# Reading a nanobody interface on a PepSY domain

A tyrosine on a strand near the C terminus is the landmark of this site on the target, a PepSY domain-containing protein from Chloroflexota. The starting nanobody meets it in two ways, by hydrogen bonding to its backbone and by pressing side chains against it. Nothing here was measured in an experiment: both the structures and the binding outcomes are computational predictions.

Target sequence: MSDEIKTAEKATVIAHSFIKKYRSFARPVKAIREDDAWLVDIDVGPLAAKIAKVKIDAKTGDILEYTIPA

Starting nanobody: EVQLVESGGGVVQPGGSLRLSCAASGFTFSWYNMYWYRQAAGIERELIASITPRGILIYADSVKGRFTISRDNSENTMYLQMNSLRAEDTGLYYCVKGSGDAPFEPDPPAVWGQGTLVTVSS

Here is the predicted structure of the unmutated complex.
């Protein structure tokens, strides 16, 4: 696992870059480590806060899941 | 011709489970994003889940943790496992194929199945 994602900052860059492909507004909110994954919250607003959640494999940096805000 | 045939709908009690299937034909299934949409009476169709060719899973917040989307490229079939069903999950569930790579909604032209009805009632 040569490219493990060890910091919240790296996980946030990965999630933000993914979201920016599809959203013009994307503001990172937080990133937490849970087991072998990073969970990154991104505000995709822009009018009212709408929090998308991105799950990233900590060992590979691959996007695993995305939760569309309500 | 692209065809999408949903199955697995039915009547179930709250808290119950159903597994929906979408059999696909007429295109290279493994190349495309696939989607499940739901329409309750009097409401616009809403995206419930989608899955990319690479296996990225997208869920609406309302079903996250209860529904699981999957695909079997060797069988040209997409699935939706629905657990902990609630009355608000009642509706017509559609399988959809998009033409591009947008995971959050199908790029036109989209192909829709005819739908399978899910009724959650006590």

Residues are numbered sequentially along each chain, not by an antibody scheme, which makes the landmark Tyr66. The binder's CDR2 runs alongside that strand, with Leu57 and Tyr59 making backbone hydrogen bonds to target Leu64, Tyr66 and Ile68. The binder's CDR3 reaches target Phe18 and Tyr22 on a helix. Each variant below is made from the best design so far, the incumbent, and compared with it.

## Arg54Asn

Would the Arg54Asn variant outcompete the incumbent for the target? No, it is predicted to lose by a wide margin.

Binder Arg54, in CDR2, has no steady contact with the target, yet with asparagine there the nanobody cannot be placed reliably. Losing a long, positively charged side chain may matter, but no direct contact explains the result.

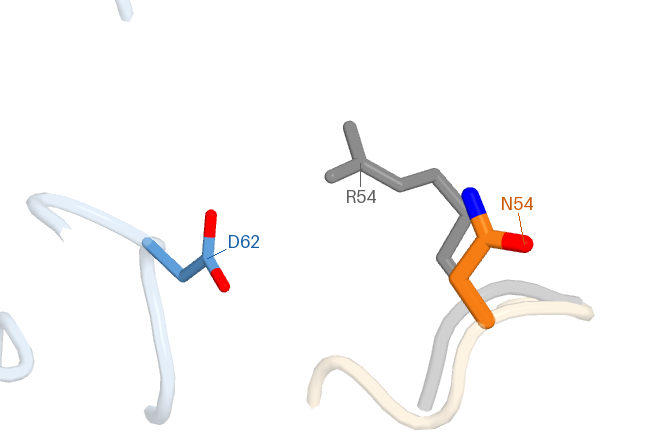
Arg54Asn laid onto the earlier design's pose, with the old side chain in gray, the new one in orange and target Asp62 in blue. In every panel, a dashed line is a polar contact in that particular model; the text follows the consensus of the predictions, so the two can differ.

## Trp31Ser

Does Trp31Ser compromise recognition of the target? No, predicted recognition improves, and this variant becomes the incumbent.

The mutation trades a large aromatic ring in the binder's CDR1 for a small polar group. Neither residue keeps a contact with the target, so the interface offers no direct explanation for the gain.

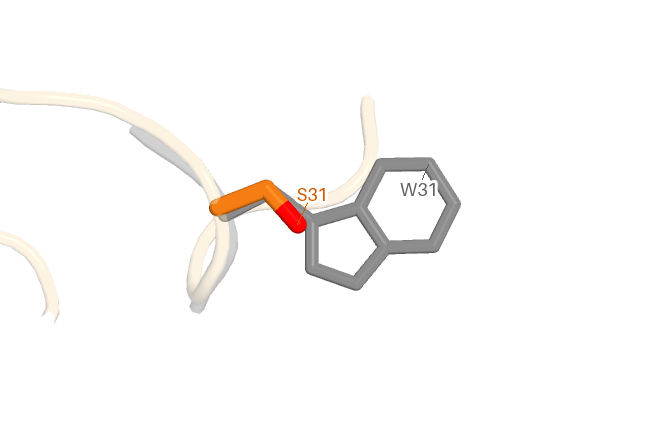
Trp31Ser, with no target residue close enough to be drawn.

## Phe104Val

Does Phe104Val make the nanobody bind better? No, it is predicted to bind far worse.

In the incumbent, Phe104 of CDR3 nestles among target Phe18, Tyr22, Arg23 and Tyr66, bridging helix and strand. The valine variant has no dependable pose. Valine is also hydrophobic, but probably too short to fill this largely aromatic pocket.

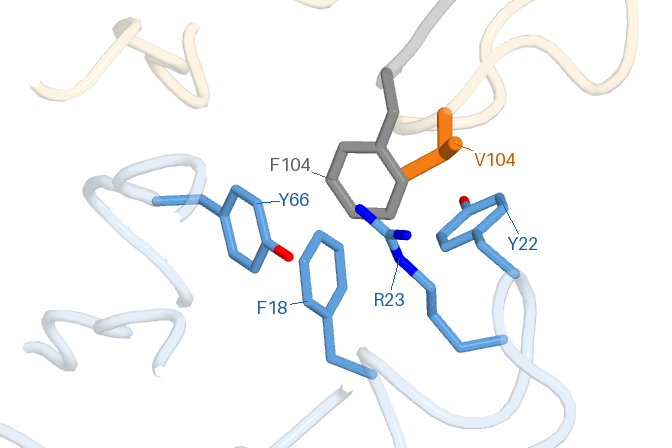
Phe104Val laid onto the earlier design's pose, with target Phe18, Tyr22, Arg23 and Tyr66.

## Phe29Leu

What is the expected binding outcome of Phe29Leu? Probably unchanged binding, so the incumbent stays.

This CDR1 position of the binder makes no lasting target contact with either side chain. One hydrophobic residue plausibly stands in for the other within the nanobody.

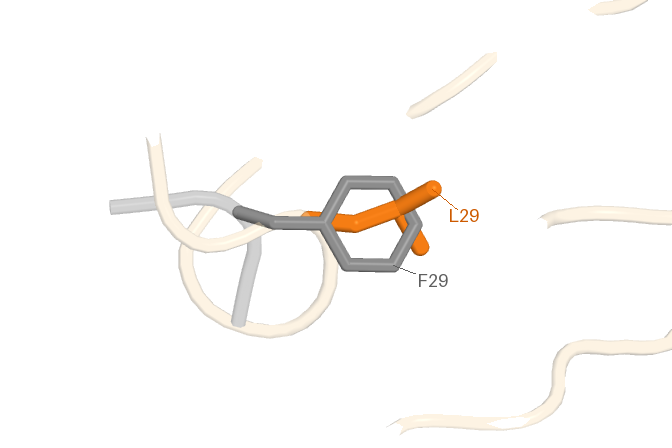
Phe29Leu, with no target residue near enough to show.

## Arg54Lys

Where does the Arg54Lys variant land relative to the incumbent? Above it in the predictions, so the mutation is carried forward with Trp31Ser.

Like arginine, lysine forms no steady target contact from this CDR2 position. It keeps the length and positive charge that asparagine gave up, which may be why it is tolerated. The contacts do not say why it surpasses arginine.

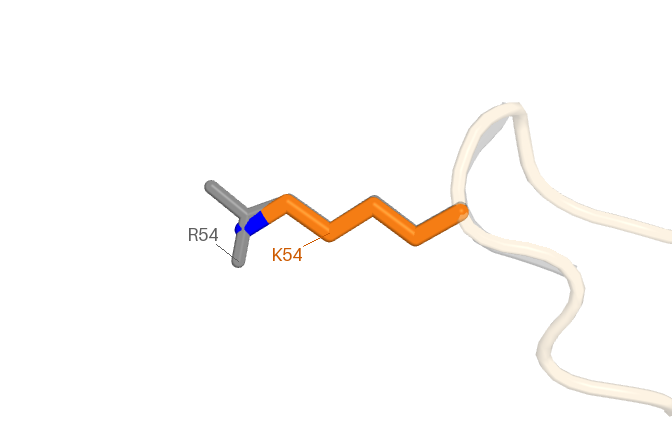
Arg54Lys, with no target residue within drawing range.

## Pro109Asn

If the Pro109Asn variant were made, would it lose grip on the target? No, its predicted grip stays the same, and proline is retained.

Binder position 109 lies late in CDR3 and engages the target neither before nor after the mutation. The rigidity of proline appears dispensable here.

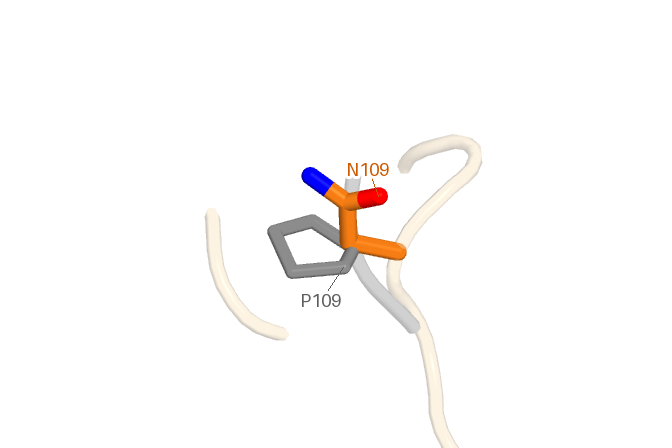
Pro109Asn, with no target residue close enough to appear.

## Ile58Phe

Would the Ile58Phe variant outcompete the incumbent? No, it is expected to fall far behind.

Binder Ile58, in CDR2, rests against target Tyr66 and Ile68, and both of its neighbors hydrogen bond to the target's backbone. With phenylalanine, no convincing bound arrangement emerges. The ring may fit poorly in a space shaped for isoleucine and disturb the strand pairing.

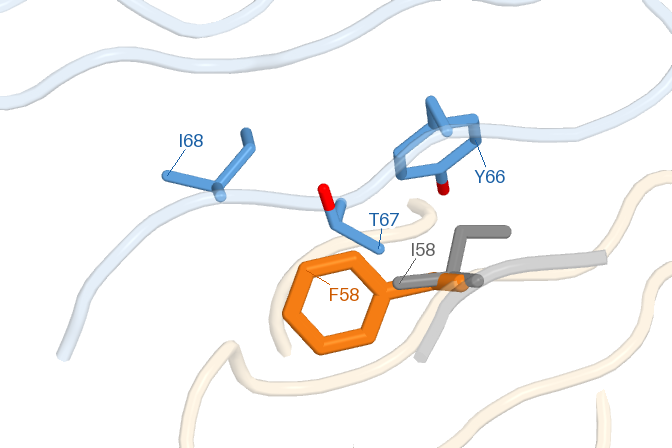
Ile58Phe beside target Tyr66, Thr67 and Ile68.

## Leu57Arg

Does Leu57Arg compromise recognition of the target? No, modelled recognition is essentially unaffected, and the incumbent keeps its leucine.

At this CDR2 position, arginine preserves the backbone hydrogen bonds to target Leu64 and Tyr66 and the packing against Glu65. It also adds a salt bridge to Glu65. The cost of stripping water from the charges and ordering a flexible side chain may cancel that attraction, so an extra contact need not mean a better design.

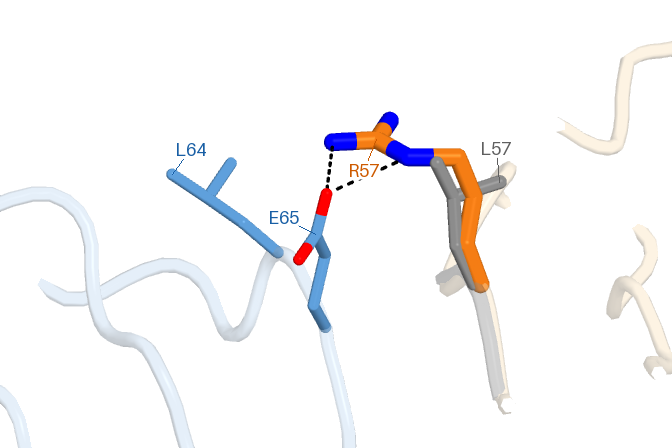
Leu57Arg with target Leu64 and Glu65.

## Ala102Asp

Does Ala102Asp make the nanobody bind better? Yes, predicted binding goes up, and the incumbent becomes Trp31Ser/Arg54Lys/Ala102Asp.

Binder Ala102, in CDR3, only grazes target Tyr22, whereas aspartate settles against it. A somewhat longer, polar side chain plausibly reaches the tyrosine while leaving its charged end in water.

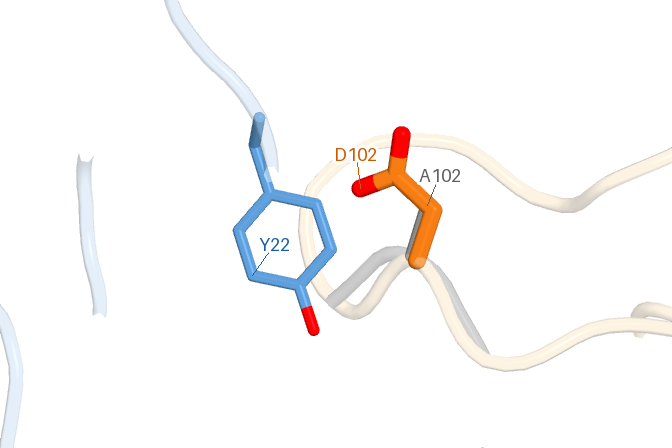
Ala102Asp next to target Tyr22.

## Pro109Asn with Asp102 in place

What is the expected outcome of Pro109Asn on this incumbent? Probably unchanged binding once more, and the mutation is left out.

Neither proline nor asparagine at binder position 109 holds a target contact. The new aspartate earlier in CDR3 does not seem to alter what this position tolerates.

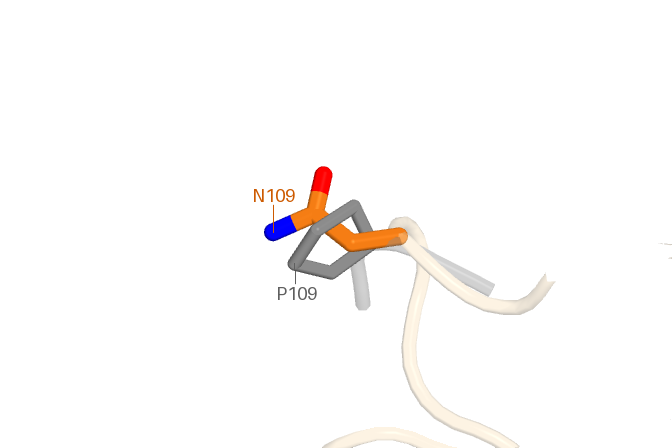
Pro109Asn, again with no target residue near enough to draw.

## Phe104Tyr

Where does the Phe104Tyr variant land relative to the incumbent? Far below it in predicted binding.

Binder Phe104 sits against target Phe18, Tyr22 and Tyr66, and adding a single hydroxyl leaves the nanobody's placement uncertain. The pocket may lack room for that group, or may bury it without a hydrogen-bond partner.

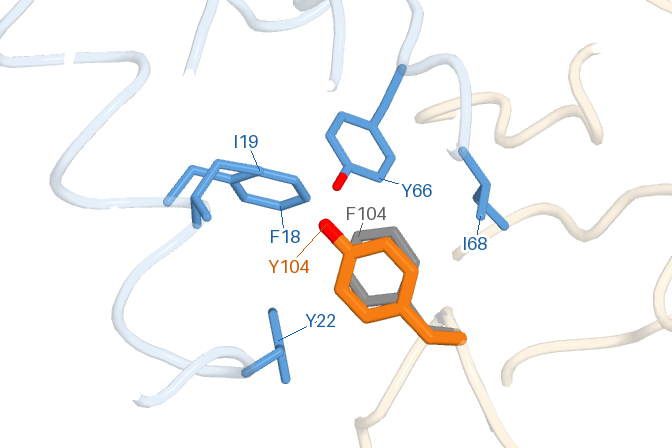
Phe104Tyr among target Phe18, Ile19, Tyr22, Tyr66 and Ile68.

## Leu57Trp

If the Leu57Trp variant were made, would it lose grip on the target? Yes, its grip is predicted to loosen greatly.

Binder Leu57 ties CDR2 to the backbone of target Leu64 and Tyr66, and the tryptophan variant yields no trustworthy pose. Since long, flexible arginine is tolerated, the likelier problem is a broad, rigid ring interfering with the strand pairing.

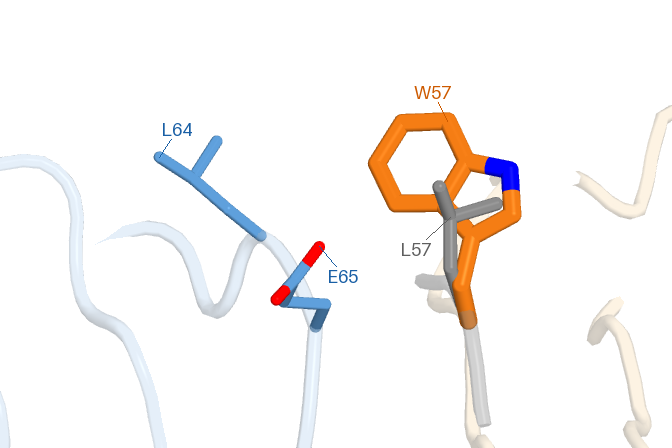
Leu57Trp alongside target Leu64 and Glu65.

## Phe104Leu

Would the Phe104Leu variant outcompete the incumbent? Plausibly not; they look evenly matched in the predictions, and phenylalanine stays.

At this CDR3 position, leucine keeps the contact with target Tyr66, gives up Phe18 and Tyr22, and picks up Arg23. It reaches farther than valine and lacks tyrosine's hydroxyl. Together these variants suggest that sufficient nonpolar bulk matters more than an aromatic ring.

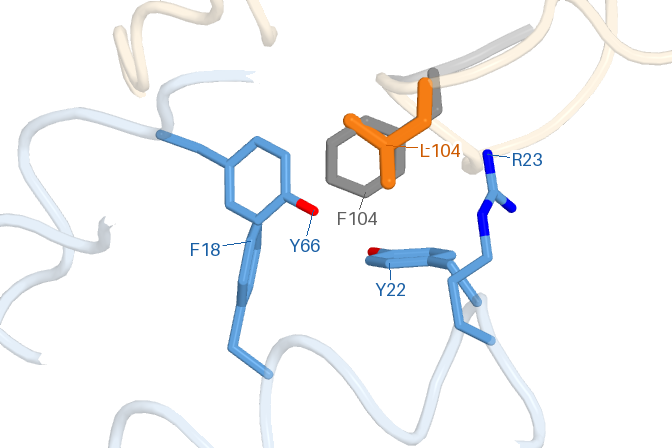
Phe104Leu with target Phe18, Tyr22, Arg23 and Tyr66.

## Ile58Leu

Does Ile58Leu compromise recognition of the target? Yes, predicted recognition is severely compromised.

Leucine in CDR2 still lies against target Tyr66 and Ile68. Contacts even appear elsewhere: binder Ile56 and Pro103 meet target Tyr66, and binder Asp61 gains a hydrogen bond to the backbone of target Ala70. These changes do not explain the loss. With phenylalanine also faring badly, the position may depend on isoleucine's particular shape, which branches next to the backbone and suits a strand.

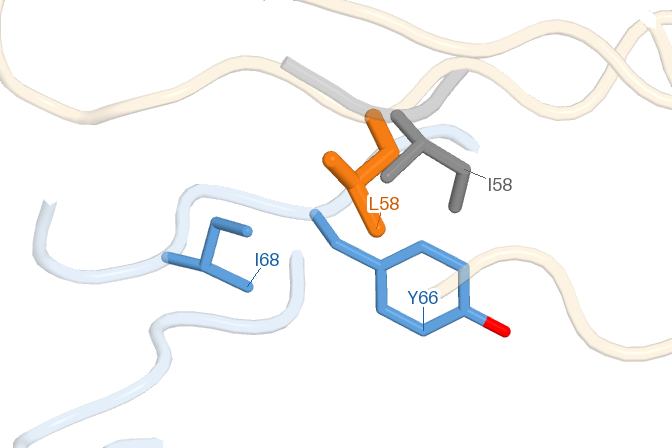
Ile58Leu with target Tyr66 and Ile68.

## Gly55Leu

Does Gly55Leu make the nanobody bind better? No, computed binding stays about the same, so glycine remains.

Binder Gly55, in CDR2, just brushes target Leu64, and leucine does no more. The added hydrophobic bulk apparently finds little target surface to cover.

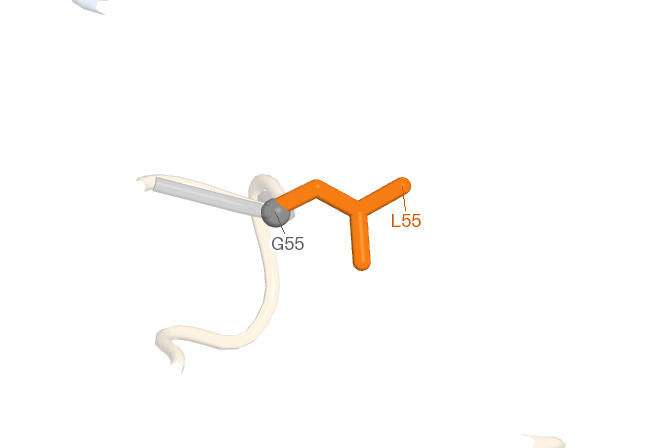
Gly55Leu, with no target residue close enough to be shown.

## Asp102Ile

What is the expected binding outcome of Asp102Ile? Probably diminished binding, so aspartate is kept.

Binder Asp102 leans on target Tyr22, while isoleucine hardly reaches it. The neighboring binder residue, Asp101, also loses its backbone hydrogen bond to Tyr22. As both alanine and isoleucine trail aspartate, its polar side chain may help hold CDR3 in a shape that meets the helix.

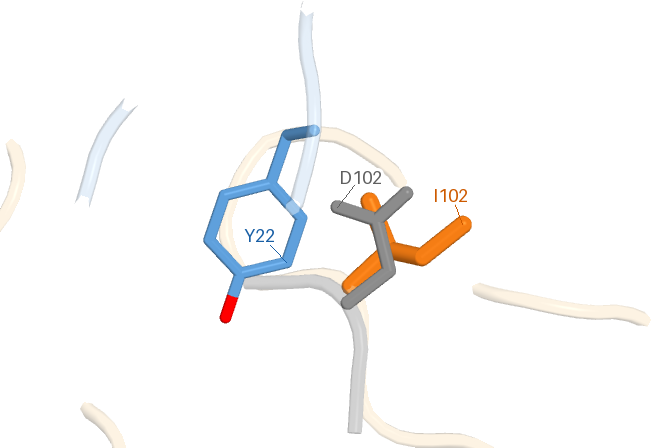
Asp102Ile beside target Tyr22.

## Tyr59Leu

Where does the Tyr59Leu variant land relative to the incumbent? On par in predicted binding, and it is not adopted.

Both residues at this CDR2 position touch target Glu65 and make backbone hydrogen bonds with Tyr66 and Ile68. The position seems to contribute mainly through its backbone, which leucine supplies equally well.

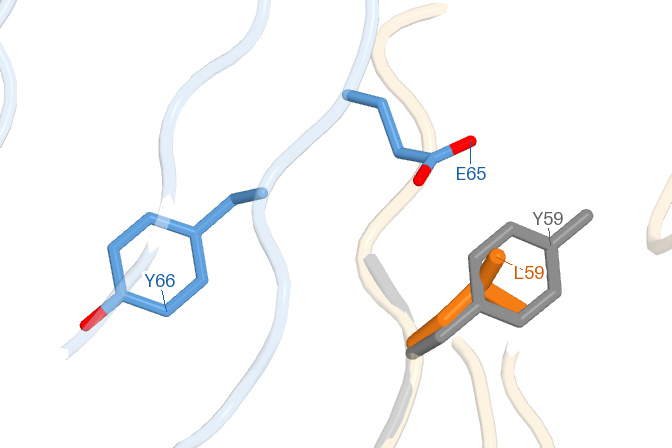
Tyr59Leu near target Glu65 and Tyr66.

## Asp101Glu

If the Asp101Glu variant were made, would it lose grip on the target? No, its modelled grip holds steady, and the incumbent stands.

Binder Asp101, in CDR3, makes a backbone hydrogen bond to target Tyr22. Glutamate keeps the charge but only skims that residue. The bond therefore looks expendable, and its loss alone probably does not account for the Asp102Ile result.

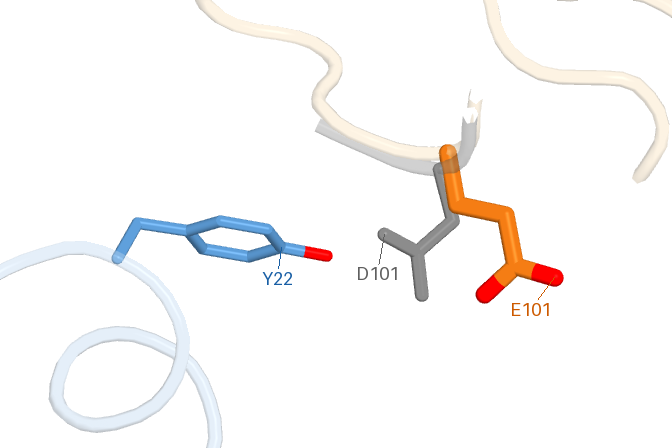
Asp101Glu with target Tyr22.

## Pro53Asn

Would the Pro53Asn variant outcompete the incumbent? Plausibly not; the two are predicted to be evenly matched, and proline stays.

Neither residue at this CDR2 position has a persistent target contact, and the loop seems to manage without proline's constraint.

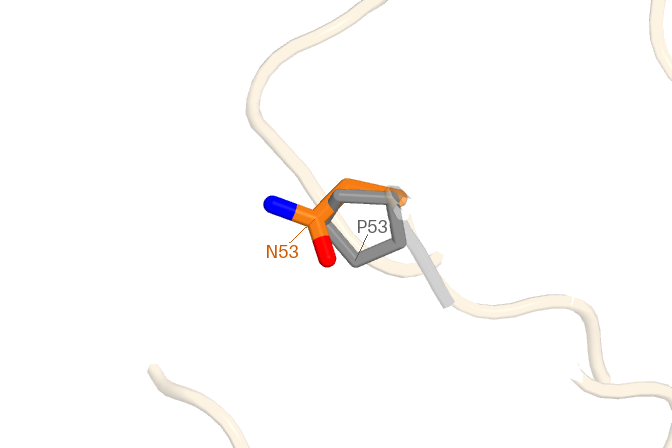
Pro53Asn, with no target residue near enough to be drawn.

## Trp31Ser/Arg54Lys/Ala102Asp

The best design overall carries Trp31Ser/Arg54Lys/Ala102Asp. It is predicted to bind far better than the starting nanobody, and its interface is modelled with confidence.

Final sequence: EVQLVESGGGVVQPGGSLRLSCAASGFTFSSYNMYWYRQAAGIERELIASITPKGILIYADSVKGRFTISRDNSENTMYLQMNSLRAEDTGLYYCVKGSGDDPFEPDPPAVWGQGTLVTVSS

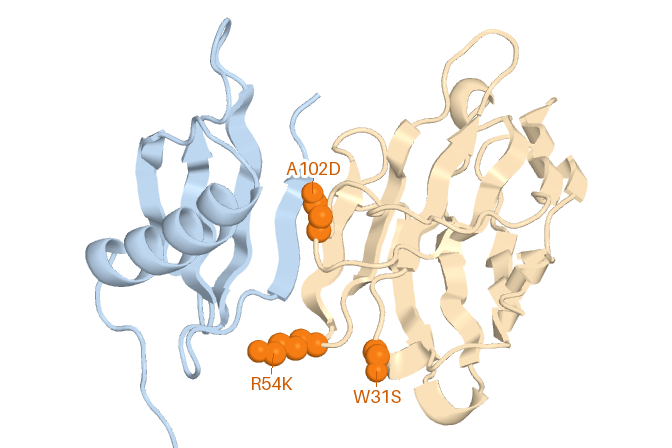
The whole final complex, with the target in pale blue, the binder in pale orange and the side chains that differ from the start as orange spheres.

## What this target wants from a binder

The predictions favor a binder that pairs with the target strand from Leu64 to Ile68 while covering the nearby helix. Binder positions 57 and 59 supply the backbone hydrogen bonds and allow some freedom: leucine or arginine at 57, and tyrosine or leucine at 59. Between them, isoleucine is strongly preferred at 58. The binder's framework extends this surface, with Leu47 and Asp61 meeting target Ile68 and Lys64 forming a salt bridge to target Glu65, though no variant tests those residues.

In the binder's CDR3, the predictions favor a sizeable nonpolar side chain at 104, either phenylalanine or leucine, and aspartate at 102 against target Tyr22. Away from direct contact, they prefer serine at binder position 31 and lysine at 54.

The binder changes they disfavor are tryptophan at 57, phenylalanine or leucine at 58, valine or tyrosine at 104, isoleucine at 102 and asparagine at 54. The most caution is due at 58 and 104, where the binder presses on target Tyr66 and even a shifted methyl group or an added hydroxyl brings a large predicted loss.